# Mutating an antibody Fv against dynein light chain

Target, dynein light chain from Bilateria (residues unprefixed): MAASRKAIHYYPLIRHADLCEETKHECVEIIVASCEKFPSNHEAAAKQIKETLDKRCGPSWHCVVGETFALEISYETKNIIYMFLNSNLGVCAWKCS

Starting Fv (heavy chain H: and light chain L:, each numbered sequentially): VH: QVQLVQSGAEVKKPGSSVKVSCKASGYKFKNNIIHWVRQAPGQGLEWMGEIILMFRSPDYNQRFKGRVTITADESTSTAYMELSSLRSEDTAVYYCARQEFQTLIGFDIWGQGTLVTVSS VL: DIVMTQTPLSLSVTPGQPASISCRSSQSPLETRYMLLPHWYLQKPGQSPQLLIYEDSKRFSGVPDRFSGSGSGTDFTLKISRVEAEDVGVYYCMQQSENSYTFGQGTKLEIK

The two are predicted to dock like this:
């Protein structure tokens, strides 16, 4: 799709989500908006995602943004999302309290 | 490189269960998503489910409605697919296939397949 | 559930001639913003499937450049510019979405 190649707009794919539908929708919106705002600064994107999720969905969220990473985490059931943006940028957000 | 080696062929009676293994080698086991795909004789490919090893989280094709259980054993780098309440229609070759956890390249490594025959 | 419909289901081609296989997804981009562009697999006789094309148009490592993918909206195409004997087999498109992976029904390619 040549007409849909976007310089700053990410095309999301949820790879795994264990969340209620309302929270899933909010997570996707927050993740996309944050990564679009900081396309070259993954740390800033991760910080904004975490902070926005804490405000809107209750603490304590954690977030990693990158093209490659490994994780060993504990998280509350029904409080994790892993998604890709533009087929290559991975974002994982989870709640642990 | 990652290789996927599956357990041998099985003959089963209707109503029983089968558990097929898929042993991974080469890459770190947790960096994989293991998919299960079956193919009835003369038919196309049918996705059955996956397990995301990083999260130890299985997902299933709803067509199988609780008959499929996908698990993994990290100590042996082996994924398992168990299909219960077998019917003659479940006669098929069962494949495991790998997708990297952090890519969307698709199923780039496949096991050799395991023939399961369900007959009375 | 997404349905992937392939046409034709069978194709017989003279060596050296082009071939084209179509795949249509049952869901529009407007309804499935979280849907990947499809992948293409080849299953040669007696073998496990192998990945050819991912994300509509990207060739997997080792795949000859005579294979190409393209598409827009819900319609996707795999083309082989010059069919060779080793291209015989069944071609499958696959759609990946959040909770499911769906194969087309397959297109059998034979040599005339």
């Amino acid at each position: 799709m040549a007409a849909s190649r976007k310089a700053i707009h990410y095309y999301p794919l949820i790879r795994h989500a264990d969340l209620c539908e309302e929270t899933k929708h909010e997570c996707v919106e927050i993740i996309v908006a944050s990564c679009e705002k900081f396309p070259s600064n993954h740390e800033a994107a991760a910080k904004q995602i975490k902070e926005t999720l804490d405000k809107r969905c209750g603490p304590s969220w954690h977030c990693v943004v990158g093209e490659t990473f490994a994780l060993e985490i504990s998280y509350e059931t029904k409080n994790i999302i892993y998604m890709f943006l533009n087929s290559n940028l991975g974002v994982c957000a989870w709640k642990c309290s | 490189q990652v290789q996927l080696v599956q357990s041998g062929a099985e003959v089963k009676k209707p109503g029983s269960s089968v558990k097929v293994s898929c042993k991974a080698s080469g890459y770190k086991f947790k960096n994989n998503i293991i998919h299960w795909v079956r193919q009835a004789p003369g038919q196309g490919l049918e996705w059955m489910g996956e397990i995301i090893l990083m999260f130890r989280s299985p997902d299933y094709n709803q067509r199988f409605k609780g008959r499929v259980t996908i698990t993994a054993d990290e100590s042996t780098s082996t994924a398992y697919m168990e299909l219960s309440s077998l019917r003659s229609e479940d006669t098929a070759v069962y494949y495991c296939a790998r997708q990297e956890f952090q890519t969307l390249i698709g199923f780039d490594i496949w096991g050799q397949g395991t023939l399961v025959t369900v007959s009375s | 559930d997404i349905v992937m419909t392939q046409t034709p289901l069978s194709l017989s081609v003279t060596p050296g001639q082009p071939a084209s296989i179509s795949c249509r997804s049952s869901q529009s981009p407007l309804e499935t913003r979280y849907m990947l562009l499809p992948h293409w697999y080849l299953q040669k006789p007696g073998q496990s499937p192998q990945l050819l094309i991912y994300e509509d148009s990207k060739r997997f490592s080792g795949v000859p450049d005579r294979f190409s993918g393209s598409g827009s909206g819900t319609d996707f195409t795999l083309k082989i510019s010059r069919v060779e004997a080793e291209d015989v087999g069944v071609y499958y498109c696959m759609q990946q979405s959040e909770n499911s992976y769906t194969f087309g029904q397959g297109t059998k390619l034979e040599i005339k």

Every structure and outcome here is computed, and none comes from a binding measurement.

## Round 1: L:Y34D

How does L:Y34D compare with the starting Fv, our first working design?

Prediction: It probably performs about as well, and the working design stays unchanged.

In CDR-L1, L:Tyr34 lies against Pro12, Leu13 and Val28. The smaller aspartate keeps only Leu13 of these, but touches Ile14 and hydrogen-bonds to its backbone. The polar contact may offset the lost packing.

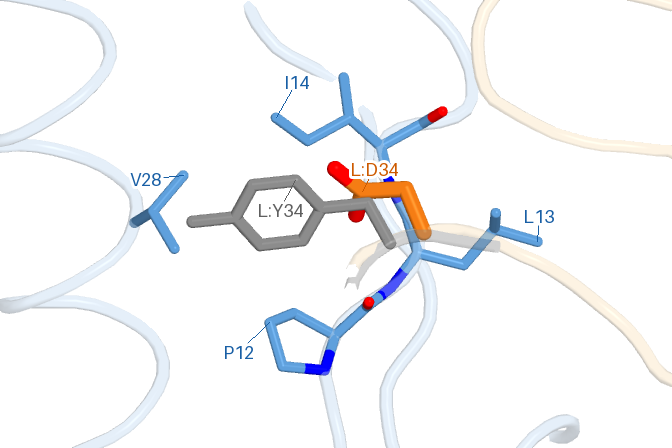
L:Y34D beside Pro12, Leu13, Ile14 and Val28, with the old side chain gray, the new one orange and target residues blue. Only one of the repeated predictions is pictured each time, with dashes for its possible hydrogen bonds; the text counts only contacts that most of the models share.

## Round 2: H:I33R/H:L104G

True or false: would H:I33R/H:L104G favor binding relative to the working design?

Prediction: False; it is expected to disfavor binding strongly and is dropped.

H:Leu104 in CDR-H3 contacts Leu13, Phe84 and Ser87, while H:Ile33 in CDR-H1 grazes Arg15. The variant cannot be placed reliably on the target. Glycine removes a hydrophobic side chain and arginine may repel Arg15, so either could be responsible.

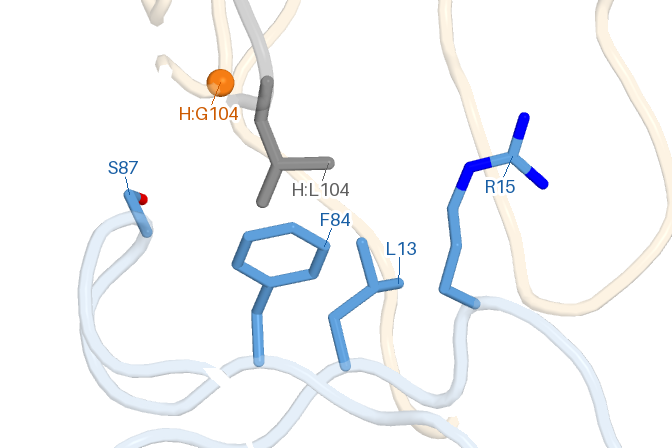
H:L104G overlaid on the earlier design's pose, with Leu13, Arg15, Phe84 and Ser87.

## Round 3: H:K30R/L:R33G

Would you keep H:K30R/L:R33G or drop it?

Prediction: Keep it; modelled binding improves, making this the working design.

H:Arg30 in CDR-H1 preserves lysine's salt bridge to Glu72, and L:Gly33 in CDR-L1 skirts Tyr11 and Pro12 as arginine did. Elsewhere, the backbones of H:Glu100, H:Phe101 and H:Thr103 gain hydrogen bonds to Arg15. These may outweigh the loss of the H:Glu50 salt bridge to Arg15, the H:Phe55 contact with Tyr82 and the H:Ser57 hydrogen bond to His16. Neither mutation can be credited alone.

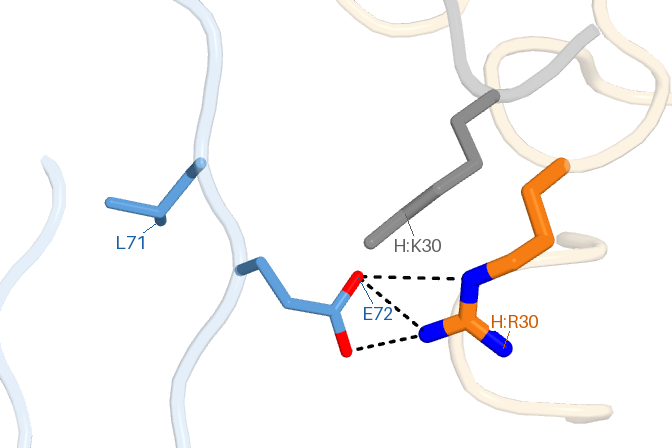
H:K30R with Leu71 and Glu72.

## Round 4: L:P38L

How does L:P38L fare against the working design?

Prediction: It probably outperforms it and is carried forward.

Neither residue makes lasting contact with the target from this CDR-L1 position. Meanwhile, L:Met35 loses contact with Phe84, and L:Gln96 with Leu13. The contacts do not explain the gain, though replacing a rigid proline might let the loop settle differently.

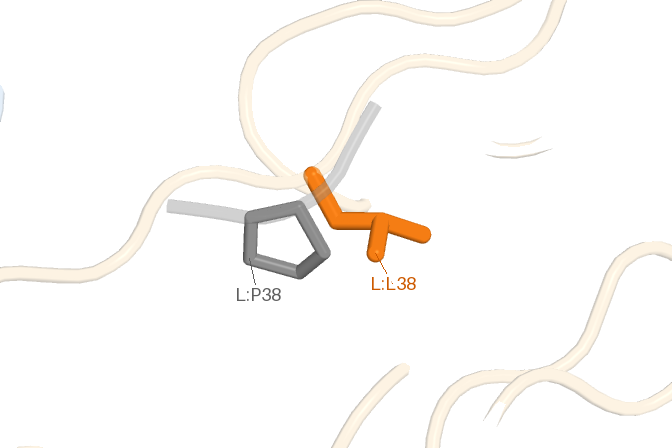
L:P38L, with no target residue near enough to draw.

## Round 5: L:L30R/L:G33V

Is it true that L:L30R/L:G33V would favor binding?

Prediction: No; computed binding worsens, so the working design stands.

Both CDR-L1 positions remain peripheral, with L:Arg30 brushing Tyr11 and L:Val33 brushing Tyr11 and Pro12. However, H:Phe101 loses its backbone hydrogen bond to Arg15 and its packing against Arg15 and His16, which suggests an indirect cost.

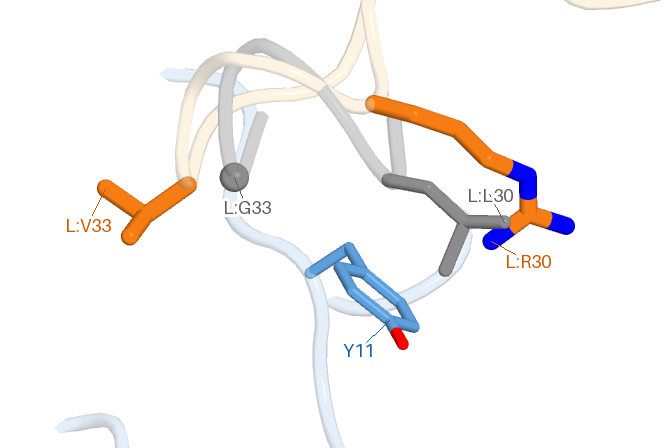
L:L30R/L:G33V with Tyr11.

## Round 6: L:M35L/L:Q96E

Should L:M35L/L:Q96E stay or go?

Prediction: It stays as the new working design; predicted binding improves.

In CDR-L3, L:Gln96 only grazes Leu13 and Arg15, whereas glutamate forms a salt bridge with Arg15. In CDR-L1, L:Leu35 packs less widely than methionine but retains Tyr11, Leu13, Asn86 and the backbone hydrogen bond with Pro12. L:Tyr34 gains contact with Val28, and H:Gln102 trades Tyr82 packing for a hydrogen bond to the Phe69 backbone. The charge pairing is a plausible cause, although it is not tested separately.

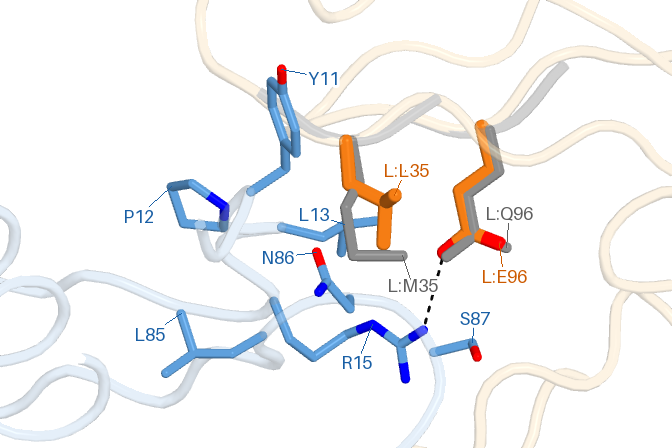
L:M35L/L:Q96E with Tyr11, Pro12, Leu13, Arg15 and Asn86.

## Round 7: H:F55H/L:E98L

How does H:F55H/L:E98L affect the binder?

Prediction: It probably falls far below the working design and is discarded.

H:Phe55 in CDR-H2 nestles against His16, Tyr75 and Ile80. L:Glu98 in CDR-L3 touches Ile14 and pairs with Lys24. The variant yields no trustworthy pose, but histidine is more polar than phenylalanine and leucine cannot form a salt bridge, so both sites may suffer.

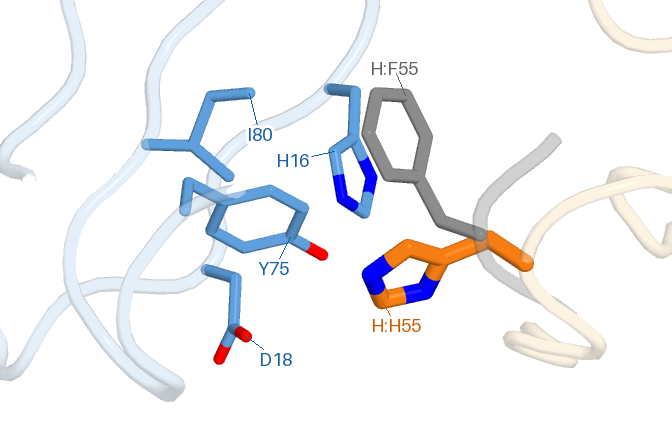
H:F55H overlaid on the earlier design's pose, with His16, Asp18, Tyr75 and Ile80.

## Round 8: H:E100Q/H:Q102H

True or false: would H:E100Q/H:Q102H favor binding?

Prediction: False; expected binding is about the same, and the pair is not adopted.

In CDR-H3, H:Gln100 bonds to Arg15 through its backbone just as glutamate does, so the charge may be dispensable. H:His102 gives up the hydrogen bond to the Phe69 backbone and rests against Ala70 and Tyr82, apparently an even trade.

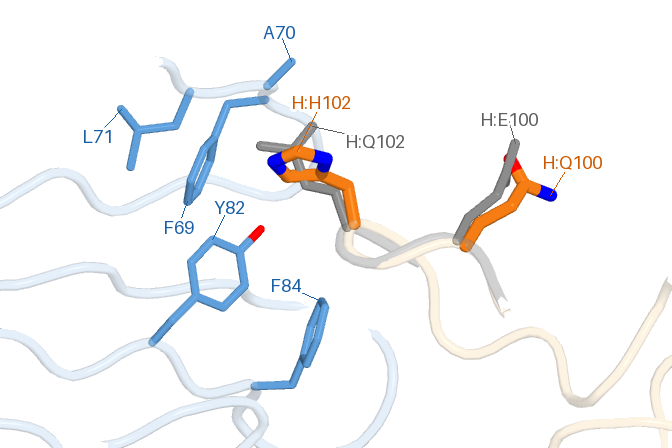
H:E100Q/H:Q102H with Phe69, Ala70, Leu71, Tyr82 and Phe84.

## Round 9: L:E55D

Would you keep L:E55D or drop it?

Prediction: Either way; modelled binding hardly shifts, and glutamate remains.

L:Glu55 in CDR-L2 only just reaches Ser87. The shorter aspartate hydrogen-bonds to it, but H:Gln102 loses its bond to the Phe69 backbone. The two changes may cancel.

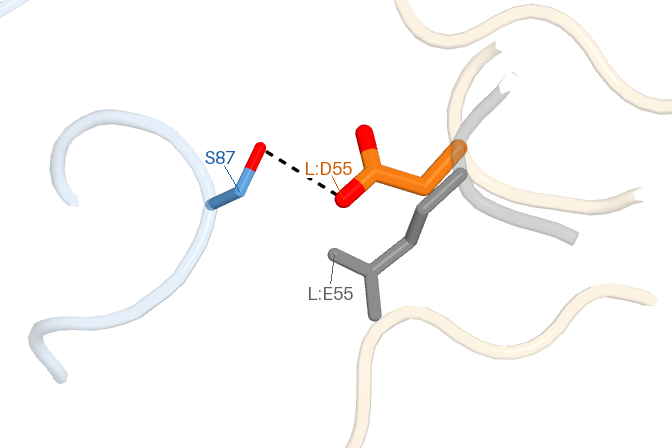
L:E55D with Ser87.

## Round 10: H:L104P/L:L35M

How does H:L104P/L:L35M compare with the working design?

Prediction: It probably underperforms it and is set aside.

H:Pro104 retains leucine's contacts with Phe84 and Ser87. L:Met35 adds packing against Pro12 and Ser87, and H:Met54 gains Leu71. These contacts do not account for the decline. Proline might strain CDR-H3, or methionine might undo part of the round 6 gain.

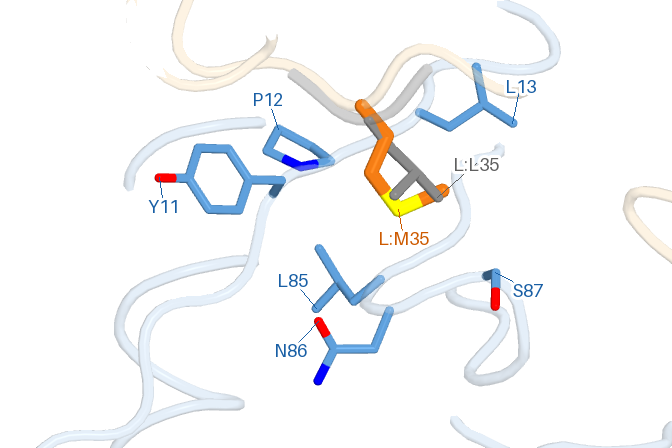
L:L35M with Tyr11, Pro12, Leu13, Leu85, Asn86 and Ser87.

## Round 11: H:F101L/L:L30E

Is it true that H:F101L/L:L30E would favor binding?

Prediction: No; computed binding is roughly unaffected, and the working design stands.

H:Leu101 loses phenylalanine's contact with His16, but still lies against Arg15 and Tyr82 and keeps the backbone hydrogen bond to Arg15. L:Glu30, like leucine, merely skims Tyr11. The ring of H:Phe101 therefore seems optional in this pairing.

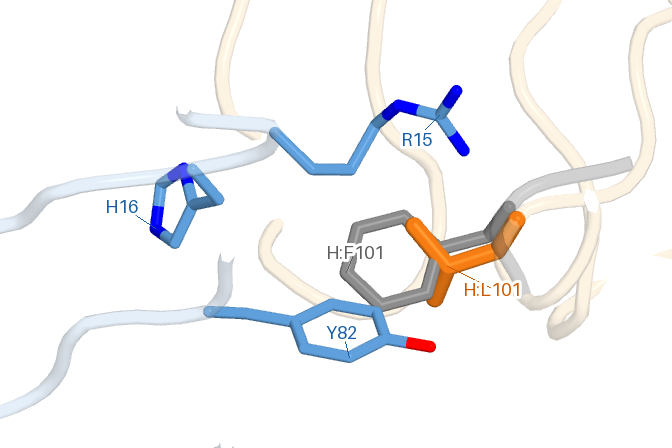
H:F101L with Arg15, His16 and Tyr82.

## Round 12: L:L35F/L:E98Y

Would you keep L:L35F/L:E98Y or drop it?

Prediction: Drop it; predicted binding suffers badly.

L:Phe35 preserves leucine's contacts and adds Ser87. L:Tyr98 loses both the Ile14 packing and the Lys24 salt bridge without a stable replacement, and L:Tyr34 lets go of Val28. Losing glutamate is a likely cause, consistent with round 7, although the bulkier L:Phe35 may contribute.

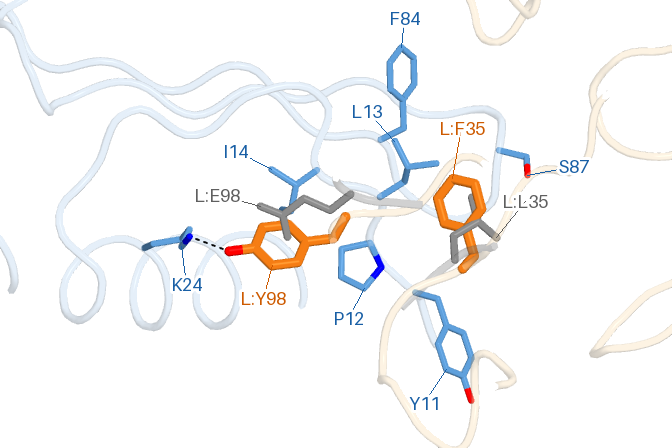
L:L35F/L:E98Y with Tyr11, Pro12, Leu13, Ile14, Lys24 and Ser87.

## Round 13: H:M54N/H:F55P

What does H:M54N/H:F55P do to the binder?

Prediction: It probably performs far worse than the working design and is rejected.

In CDR-H2, H:Met54 hardly meets Leu71, while H:Phe55 covers His16, Tyr75 and Ile80. The variant's placement is too uncertain to assign contacts. Proline removes the aromatic ring and restricts the backbone, which could explain the loss, though asparagine's share is unknown.

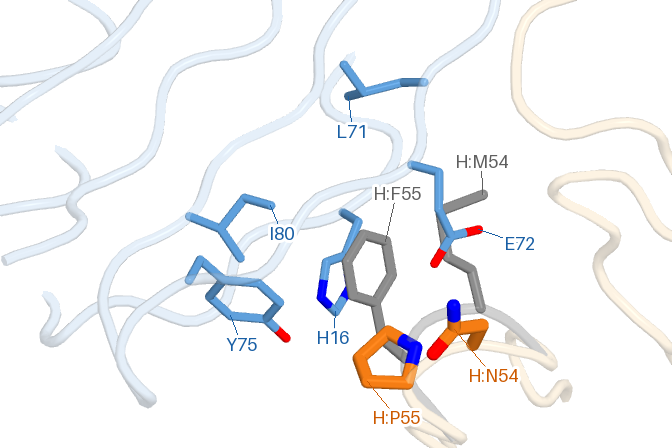
H:M54N/H:F55P overlaid on the earlier design's pose, with His16, Leu71, Glu72, Tyr75 and Ile80.

## Round 14: H:F55V/H:L104Q

True or false: would H:F55V/H:L104Q favor binding?

Prediction: False; it is expected to weaken binding greatly and is dropped.

H:Val55 keeps His16 but loses Tyr75 and Ile80. H:Gln104 still contacts Phe84 and Ser87 and adds a hydrogen bond to the Asn86 backbone. Elsewhere, H:Gln102 swaps its Phe69 bond for Tyr82 packing, L:Glu96 gains Leu13, and L:Tyr34 loses Val28. Valine may be too small for its patch, and glutamine may be too polar beside Phe84.

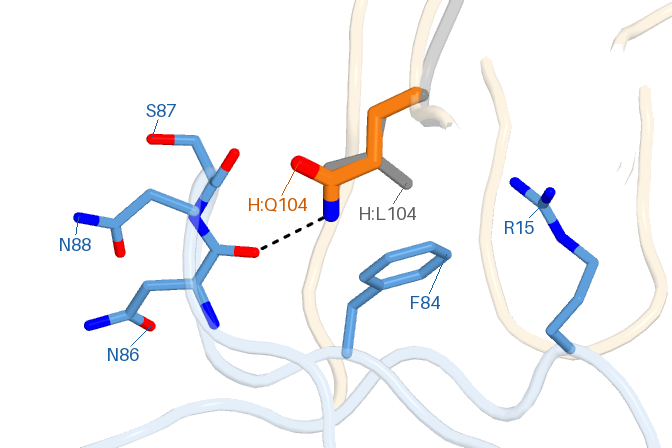
H:L104Q with Arg15, Phe84, Asn86, Ser87 and Asn88.

## Round 15: H:Q102R

Should H:Q102R stay or go?

Prediction: Either would do; modelled binding is about the same, and glutamine remains.

Arginine replaces the hydrogen bond to the Phe69 backbone with glancing contacts to Arg15, Phe69, Ala70, Tyr82 and Phe84. As in rounds 8 and 9, that bond appears expendable.

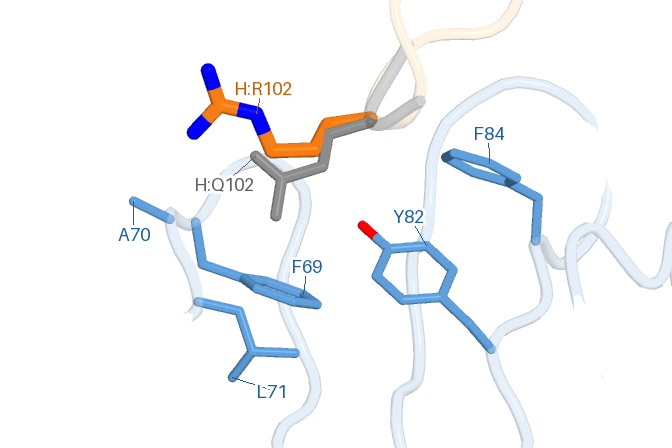
H:Q102R with Phe69, Ala70, Leu71, Tyr82 and Phe84.

## What this target wants from a binder

The best design carries H:K30R/L:R33G/L:M35L/L:P38L/L:Q96E. It is predicted to be far better than the start, and its interface is modelled with confidence.

Final sequence: VH: QVQLVQSGAEVKKPGSSVKVSCKASGYKFRNNIIHWVRQAPGQGLEWMGEIILMFRSPDYNQRFKGRVTITADESTSTAYMELSSLRSEDTAVYYCARQEFQTLIGFDIWGQGTLVTVSS VL: DIVMTQTPLSLSVTPGQPASISCRSSQSPLETGYLLLLHWYLQKPGQSPQLLIYEDSKRFSGVPDRFSGSGSGTDFTLKISRVEAEDVGVYYCMQESENSYTFGQGTKLEIK

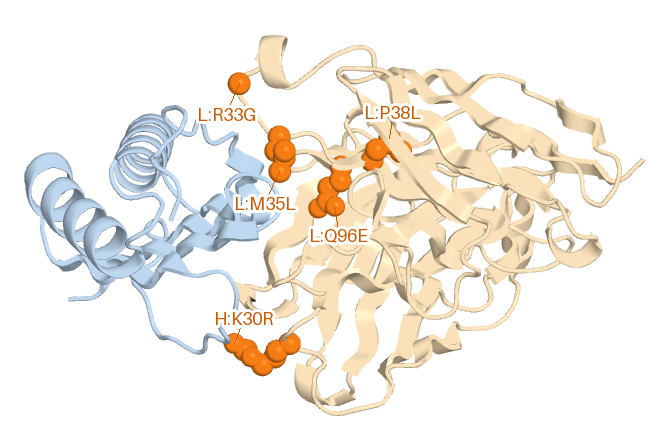
The final complex, with the target pale blue, the binder pale orange and side chains that differ from the start as orange spheres.

The predictions favor surrounding Arg15 with the acidic L:Glu96 and with backbone hydrogen bonds from H:Glu100, H:Phe101 and H:Thr103. They also favor complementary charges elsewhere, with L:Glu98 facing Lys24 and H:Arg30 facing Glu72.

For packing, they favor a large hydrophobic ring at H:Phe55 against His16, Tyr75 and Ile80, and an aliphatic side chain at H:Leu104 against Phe84. In CDR-L1, L:Tyr34 and L:Leu35 cover Tyr11 through Ile14. L:Leu38 makes no steady contact, yet it is the only improvement traced to a single mutation.

The models tolerate the substitutions tried at L:Tyr34, L:Glu55 and H:Glu100 through H:Gln102. They argue against L:L30R/L:G33V and against replacing H:Phe55, H:Leu104 or L:Glu98. Every variant altering one of those three fares worse, although each also carries a second mutation.